Substitutions in an antibody Fv against a Giardia Sm domain-containing protein

The target is an Sm domain-containing protein from Giardia intestinalis: MLQKEHLSSLIGSRVELIFTTGDKLMGTIEATDEYENILLTDVSVDNESFDRVLLSATKVTCYKVF

The starting Fv, numbered sequentially along each of VH and VL, is: VH: EVQLVQSGAEVKKPGESLRISCKGSGYKFKLYLIEWVRQMPGKGLEWMGDIILIADLITYSPSFQGHVTISADKSISTAYLQWSSLKASDTAMYYCARNPPVGDHRPGYWGQGTLVTVSS VL: DIVMTQTPLSLPVTPGEPASISCKSSQSLYNDDFGLEFLTWYLQKPGQSPQLLIYWASDRASGVPDRFSGSGSGTDFTLKISRVEAEDVGVYYCQNTLPGSHTFGQGTKLEIK

This is the structural model for those sequences.
Amino acid sequence: MLQKEHLSSLIGSRVELIFTTGDKLMGTIEATDEYENILLTDVSVDNESFDRVLLSATKVTCYKVF
Amino acid sequence: EVQLVQSGAEVKKPGESLRISCKGSGYKFKLYLIEWVRQMPGKGLEWMGDIILIADLITYSPSFQGHVTISADKSISTAYLQWSSLKASDTAMYYCARNPPVGDHRPGYWGQGTLVTVSS
Amino acid sequence: DIVMTQTPLSLPVTPGEPASISCKSSQSLYNDDFGLEFLTWYLQKPGQSPQLLIYWASDRASGVPDRFSGSGSGTDFTLKISRVEAEDVGVYYCQNTLPGSHTFGQGTKLEIK
Repeated sequence: MLQKEHLSSLIGSRVELIFTTGDKLMGTIEATDEYENILLTDVSVDNESFDRVLLSATKVTCYKVF
Repeated sequence: EVQLVQSGAEVKKPGESLRISCKGSGYKFKLYLIEWVRQMPGKGLEWMGDIILIADLITYSPSFQGHVTISADKSISTAYLQWSSLKASDTAMYYCARNPPVGDHRPGYWGQGTLVTVSS
Repeated sequence: DIVMTQTPLSLPVTPGEPASISCKSSQSLYNDDFGLEFLTWYLQKPGQSPQLLIYWASDRASGVPDRFSGSGSGTDFTLKISRVEAEDVGVYYCQNTLPGSHTFGQGTKLEIK
């Protein structure tokens, strides 16, 4: 689980998020809110691309910054 | 082609259990959320809850919390809606939907609906 | 829960004429962290599953004709049909789509006079 202040410090960063399910998602953090929702752009997951994805970080176990 | 195919109509008695299904195909199932929506005969749409599949994050409407269970089996691209004890008031059409909160240019898709009839 | 109120509940229209449907929410659907209005519109044609028309208040879903447009912000939203066609008959629903709550309006039945 990520802290709000840490998430906001990553705005603009390209990240790979790893969920509690073991699934991975890469994207650029565009915005976050106080409820741990993250808006990502240029998202890549399982070789699929999405322009924008809104998801909850409450189930993220770890991440990599690029 | 993207499809959401729901299980067939059910006729049940009060107190019985039931699980209905929604199978997604033609897209990567785990990348989307699945919503469940009830439509009672002659009435409007009611949001029951959803599951964000990549996170296994389930949210229920307060009106349905504790009455239904939402789940999924991602290995077979299937979401479920389940009752442990049906009531006559559960008689309705039930839809699953995949909507665009993931991938903003993708079309929304709805299943064909599952009619559940609970007769006393 | 956020209450969604649609007006009118019944909307008889002459083909070729414009139509307008109002949706009001009990709380703002604007999220200033994301800059998005979390309001979605659907059409349910007779005997069919609902279909998505508009998301984020004003973005038209793929395949939806440009005679459909959404506008509004905060608590007040509008769906407009510039020229109603016979195929537009059905029930229109607005939906709050803020994370964690996805309540629907009561529906607006559009029918041909």

Every structure and every effect on binding described here is a computed prediction, not a measurement.

The first candidate changes VH lysine 28 to arginine. All told, it is predicted to bind no differently, so the starting Fv remains the working design. In CDR-H1, the lysine hydrogen-bonds to the backbone of target Asp46 and rests against Asp46 and Glu48. Arginine trades that bond and the Glu48 contact for a salt bridge to Asp46, apparently an even exchange.

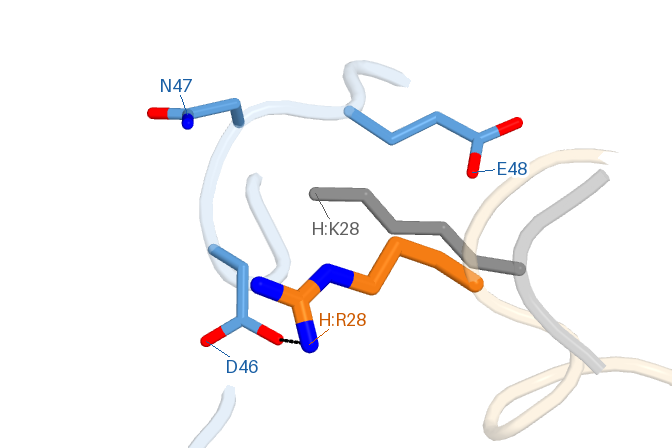
VH lysine 28 to arginine, with the old side chain gray, the new one orange, and target Asp46, Asn47 and Glu48 blue. These views use one predicted model apiece and draw its polar contacts as dashes; the text follows the consensus of the predictions, so the two can differ.

Under VH lysine 30 to arginine and VH valine 102 to glycine, predicted affinity moves upward, and this becomes the working design. Arg30 preserves the salt bridges to target Asp23 and Asp46. In CDR-H3, valine grazes target Arg52 and Val53, whereas glycine lies lightly along Leu54 to Ser56. VH Tyr32 gains a hydrogen bond to target Glu48, and VH Arg106 gains one to the backbone of target Arg52. The loop may settle better along the strand, but neither substitution can be credited separately.

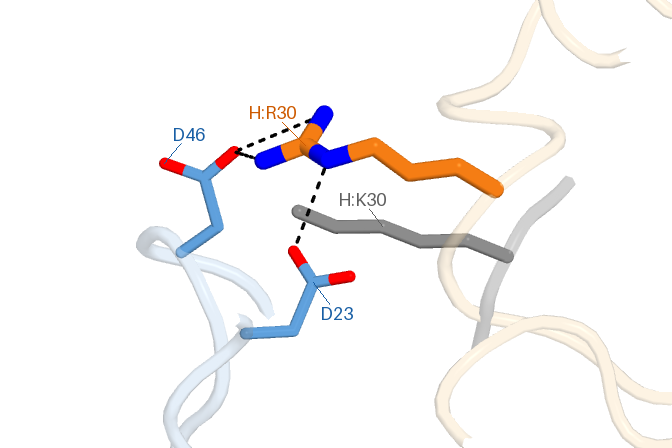
VH lysine 30 to arginine, beside target Asp23 and Asp46.

Taken together, VH aspartate 104 to arginine and VL phenylalanine 34 to leucine are predicted to leave binding about as tight as before, and neither is kept. Asp104 hydrogen-bonds to the backbone of target Leu54, while arginine only brushes target Asp51. In CDR-L1, leucine holds target Ala31, Thr32, Asp33 and Leu54 but no longer reaches Asn37 or Leu39. New CDR-H1 contacts with target Asp46 and Glu48 may offset these losses.

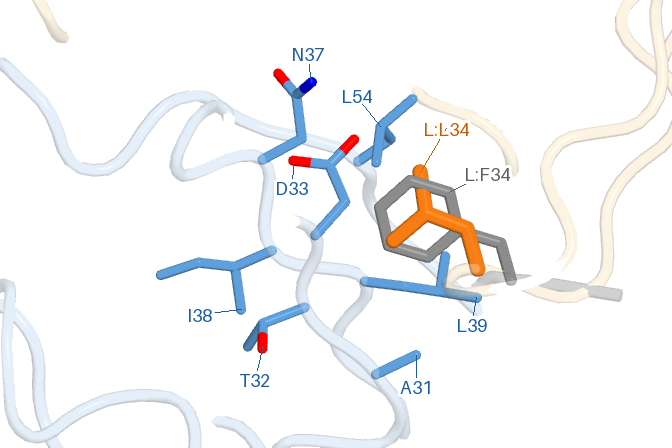
VL phenylalanine 34 to leucine, among target Ala31, Thr32, Asp33, Asn37, Leu39 and Leu54.

Computed affinity following VH isoleucine 54 to leucine turns out essentially unchanged, and the working design stands. At this CDR-H2 position, both isomers lie against target Phe19 and Asp23 and make a main-chain hydrogen bond to target Thr21, so the branching seems to matter little.

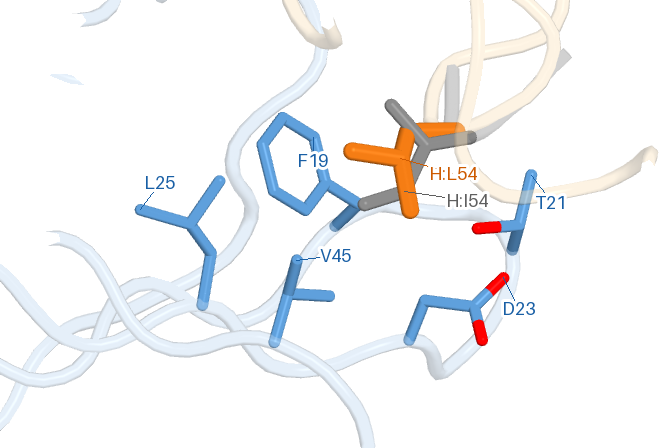
VH isoleucine 54 to leucine, near target Phe19, Thr21 and Asp23.

The verdict on VH tyrosine 32 to phenylalanine with VL tryptophan 56 to glycine is reduced predicted binding, and the pair is dropped. Tyr32 contacts target Glu48 and Phe50 and hydrogen-bonds to the glutamate, while Trp56 in CDR-L2 leans on target Arg52. The candidate cannot be placed reliably on the target. Losing the hydroxyl, the indole or both could be responsible.

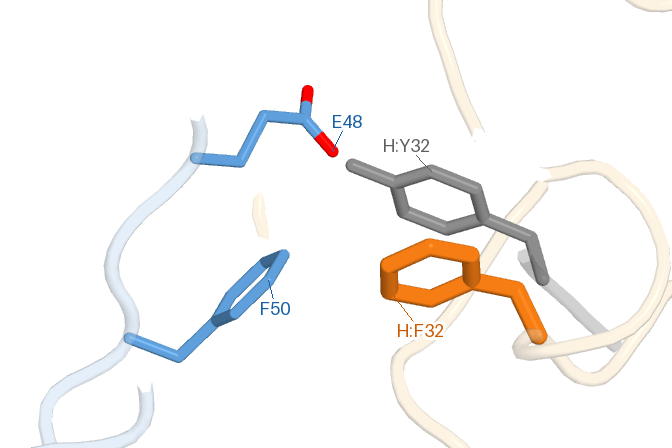
VH tyrosine 32 to phenylalanine, with target Glu48 and Phe50.

The next candidate changes VH lysine 28 to proline. The predicted outcome is a decline in binding, so lysine stays. Proline still touches target Asp46 but cannot supply the lysine's salt bridge or hydrogen bond. VH Arg30 also loses its bridge to Asp46, VH Ile54 loses its bond to target Thr21, and VL Asp33 approaches the like-charged target Asp33. A new salt bridge from VH Arg98 to target Glu48 apparently does not compensate.

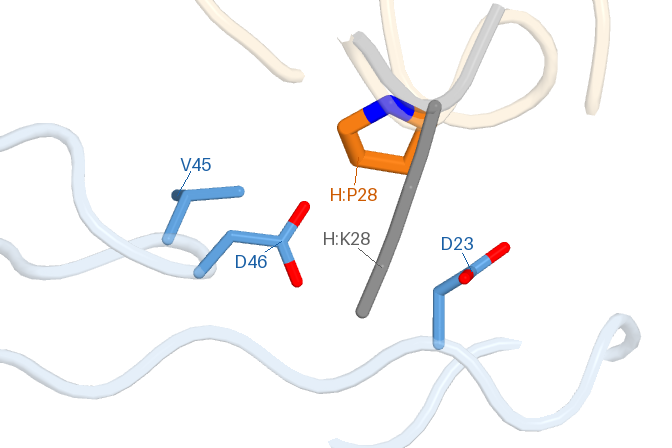
VH lysine 28 to proline near target Asp23, Val45 and Asp46, with the old binder overlaid on the new pose.

All told, the VH leucine 53 to valine candidate is predicted to bind far more weakly, and it is set aside. This CDR-H2 leucine only skims target Thr21, and the valine version has no dependable pose. The contacts do not explain so large a loss; perhaps leucine supports the loop's shape.

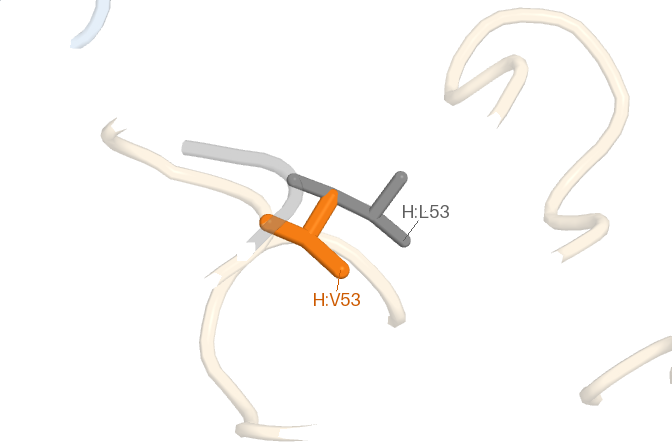
VH leucine 53 to valine, with no target residue close enough to draw.

Under VL leucine 39 to alanine, modelled affinity rises, and the substitution joins the working design. Neither side chain makes lasting contact with the target from this CDR-L1 position. VH Asp104 gains a contact with target Val53, so the benefit may come indirectly, through how the loops sit.

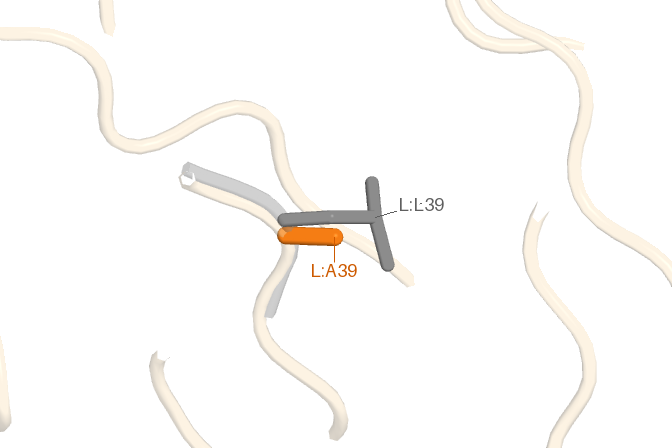
VL leucine 39 to alanine, with no target residue in range.

Taken alone, VH proline 101 to leucine is expected to bind about as tightly as the working design, which keeps its proline. This CDR-H3 residue moves from target Leu25 and Phe50 to Val53 and Leu55, swapping one hydrophobic patch for another. VH Gly102 loses a main-chain hydrogen bond to target Ser56, perhaps balanced by the bond VH Lys28 gains to the backbone of target Asp46.

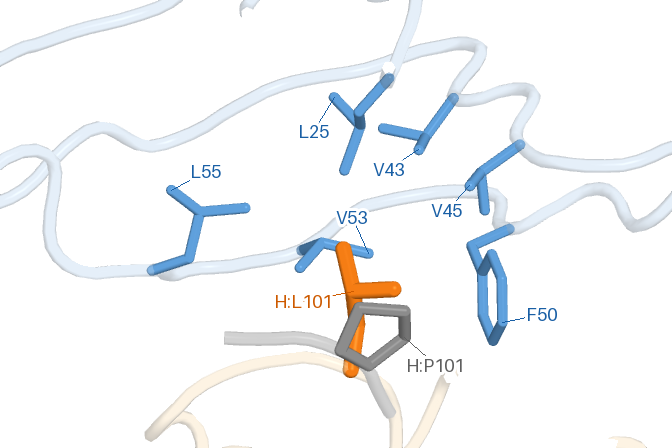
VH proline 101 to leucine, among target Leu25, Phe50, Val53 and Leu55.

Predicted affinity following VH glycine 102 to threonine and VH aspartate 104 to serine turns out lower, and neither is carried forward. Threonine touches target Leu54 but lacks the glycine's bond to Ser56. Serine gives up the aspartate's hydrogen bonds to the target Leu54 backbone and merely grazes Phe50 and Arg52. CDR-H3 seems to lose its pairing with the target strand, though either substitution could be the cause.

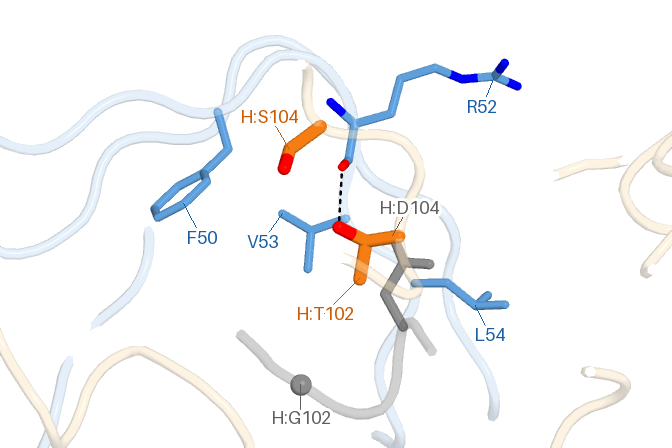
VH glycine 102 to threonine and aspartate 104 to serine near target Phe50, Arg52, Val53 and Leu54, with the old binder overlaid on the new pose.

The verdict on VH proline 101 to arginine is about the same predicted binding, so proline remains. Arginine abandons target Leu25 and Phe50 and scarcely reaches Leu54, while VH Lys28 and Arg30 gain contacts around target Asp46 and Glu48. As with leucine, the proline's contacts appear replaceable.

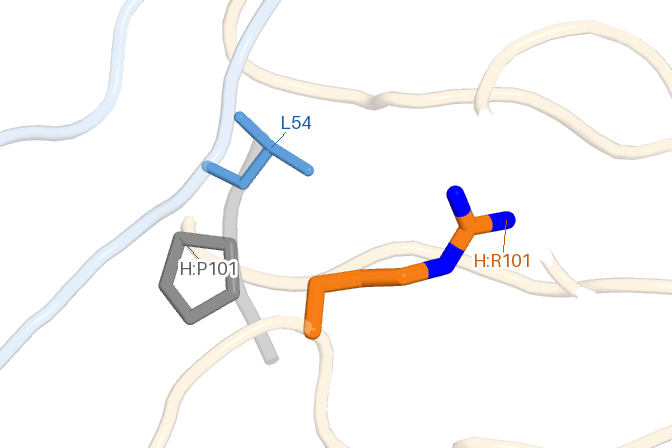
VH proline 101 to arginine near target Leu54, with the old binder overlaid on the new pose.

Another candidate combines VH isoleucine 54 to leucine, glycine 103 to leucine and aspartate 104 to asparagine. The computed outcome is a decline in binding, and the working design stands. VH position 54 keeps its contacts. Leu103 now makes the main-chain pairing with target Leu54 in place of residue 104, although Asn104 retains the aspartate's other contacts. VH Gly102 loses its bond to target Ser56. This altered pairing may be the cost, but the two CDR-H3 substitutions cannot be separated.

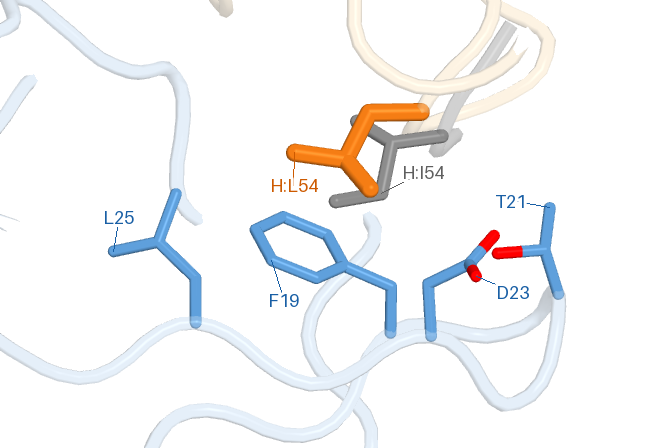
VH isoleucine 54 to leucine, beside target Phe19, Thr21, Asp23 and Leu25.

All told, the candidate with VH arginine 30 to histidine and VH glycine 102 to leucine is predicted to bind more weakly, and it is dropped. Histidine, shorter and mostly neutral, loses the salt bridge to target Asp23. Leucine loses the main-chain bond to target Ser56 and only brushes Leu54. Either loss could account for the result.

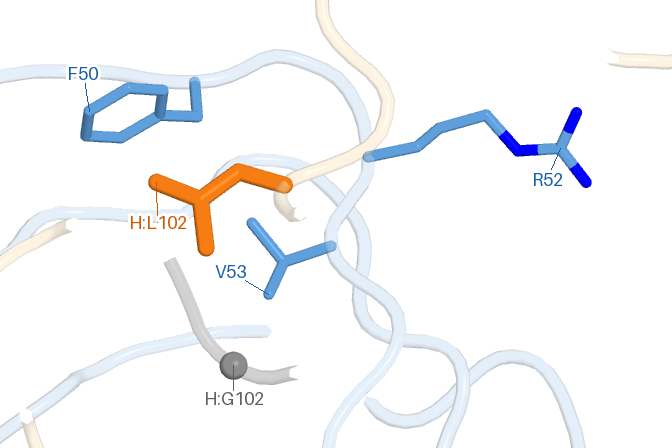
VH glycine 102 to leucine near target Phe50, Arg52 and Val53, with the old binder overlaid on the new pose.

Under VH isoleucine 54 to leucine, VH alanine 55 to serine and VL phenylalanine 34 to leucine, predicted affinity moves upward, and all three enter the working design. VH Leu54 makes the same contacts as isoleucine, and Ser55 adds target Phe19 to the alanine's contact with Lys59. VL Leu34 again gives up target Asn37 and Leu39, but VL Pro99 now reaches Asn37, and VL Asn31 hydrogen-bonds to target Asp33. Serine is the only substitution not seen earlier, yet the background differs too, so the gain belongs to the set.

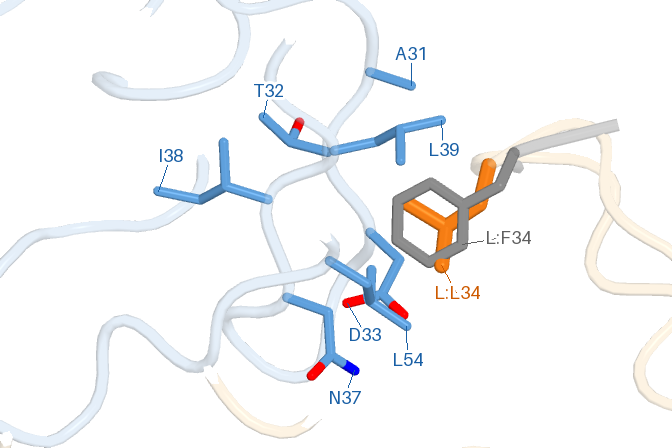
VL phenylalanine 34 to leucine, facing target Ala31 to Asp33, Asn37 to Leu39, and Leu54.

Taken alone, VH leucine 33 to threonine is predicted to give tighter binding than the working design, and it is kept. Neither residue at this CDR-H1 position steadily touches the target, so the contacts offer no explanation.

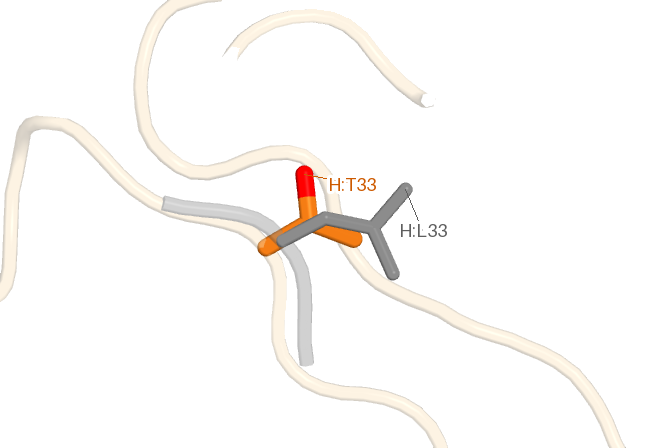
VH leucine 33 to threonine, with no target residue near enough to show.

Computed affinity following VH proline 101 to leucine, VH arginine 106 to aspartate and VL histidine 102 to tyrosine turns out lower, and none is kept. Pro101's contact with target Phe50 and Arg106's bond to the backbone of target Arg52 both disappear, while the CDR-L3 residue has no steady contact before or after. VH Tyr32 and Asp104 also lose hydrogen bonds to target Glu48 and Leu54, respectively. Since Leu101 alone is tolerated in an earlier background, the charge reversal is a reasonable suspect, though it is not isolated.

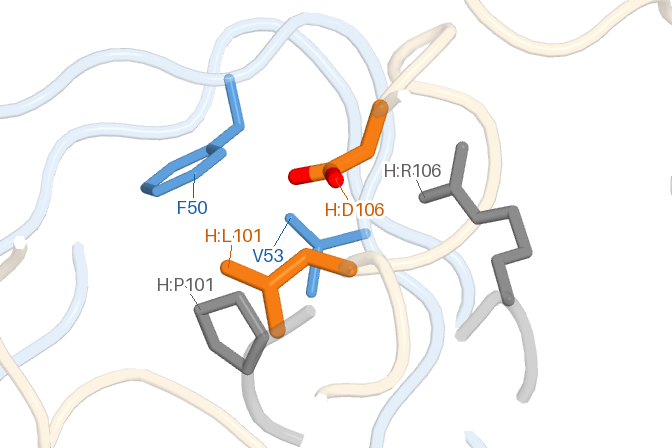
VH proline 101 to leucine and arginine 106 to aspartate near target Phe50 and Val53, with the old binder overlaid on the new pose.

The best design overall carries VH Arg30, Thr33, Leu54, Ser55 and Gly102 with VL Leu34 and Ala39. It has a confidently modelled interface and is predicted to bind far better than the starting Fv.

Its sequence is: VH: EVQLVQSGAEVKKPGESLRISCKGSGYKFRLYTIEWVRQMPGKGLEWMGDIILLSDLITYSPSFQGHVTISADKSISTAYLQWSSLKASDTAMYYCARNPPGGDHRPGYWGQGTLVTVSS VL: DIVMTQTPLSLPVTPGEPASISCKSSQSLYNDDLGLEFATWYLQKPGQSPQLLIYWASDRASGVPDRFSGSGSGTDFTLKISRVEAEDVGVYYCQNTLPGSHTFGQGTKLEIK

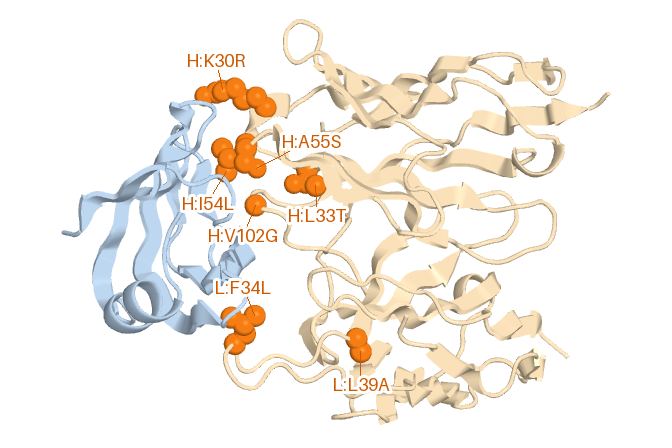
The final complex, with the target pale blue, the binder pale orange, and side chains that differ from the start as orange spheres.

The predictions favor long, positively charged side chains at VH 28 and 30, facing target Asp46 and Asp23, and a tyrosine at VH 32 against target Glu48 and Phe50. They favor a CDR-H3 that hydrogen-bonds along the backbone of the target's Arg52 to Ser56 strand through VH Gly102, Asp104 and Arg106, while VH 101 is more permissive. Target Phe19 accepts isoleucine or leucine at VH 54, with a small residue such as serine beside it. In the best design, VL Leu34 covers target Ala31 to Asp33 and Leu54, and VL Trp56 lies against target Arg52.

The predictions disfavor proline at VH 28, combinations that enlarge VH Gly102 or Gly103, and removing the VH Tyr32 hydroxyl together with the VL Trp56 ring. Residues with little or no target contact also deserve attention: threonine at VH 33 and alanine at VL 39 each improve predicted binding, whereas valine in place of VH Leu53 reduces it sharply.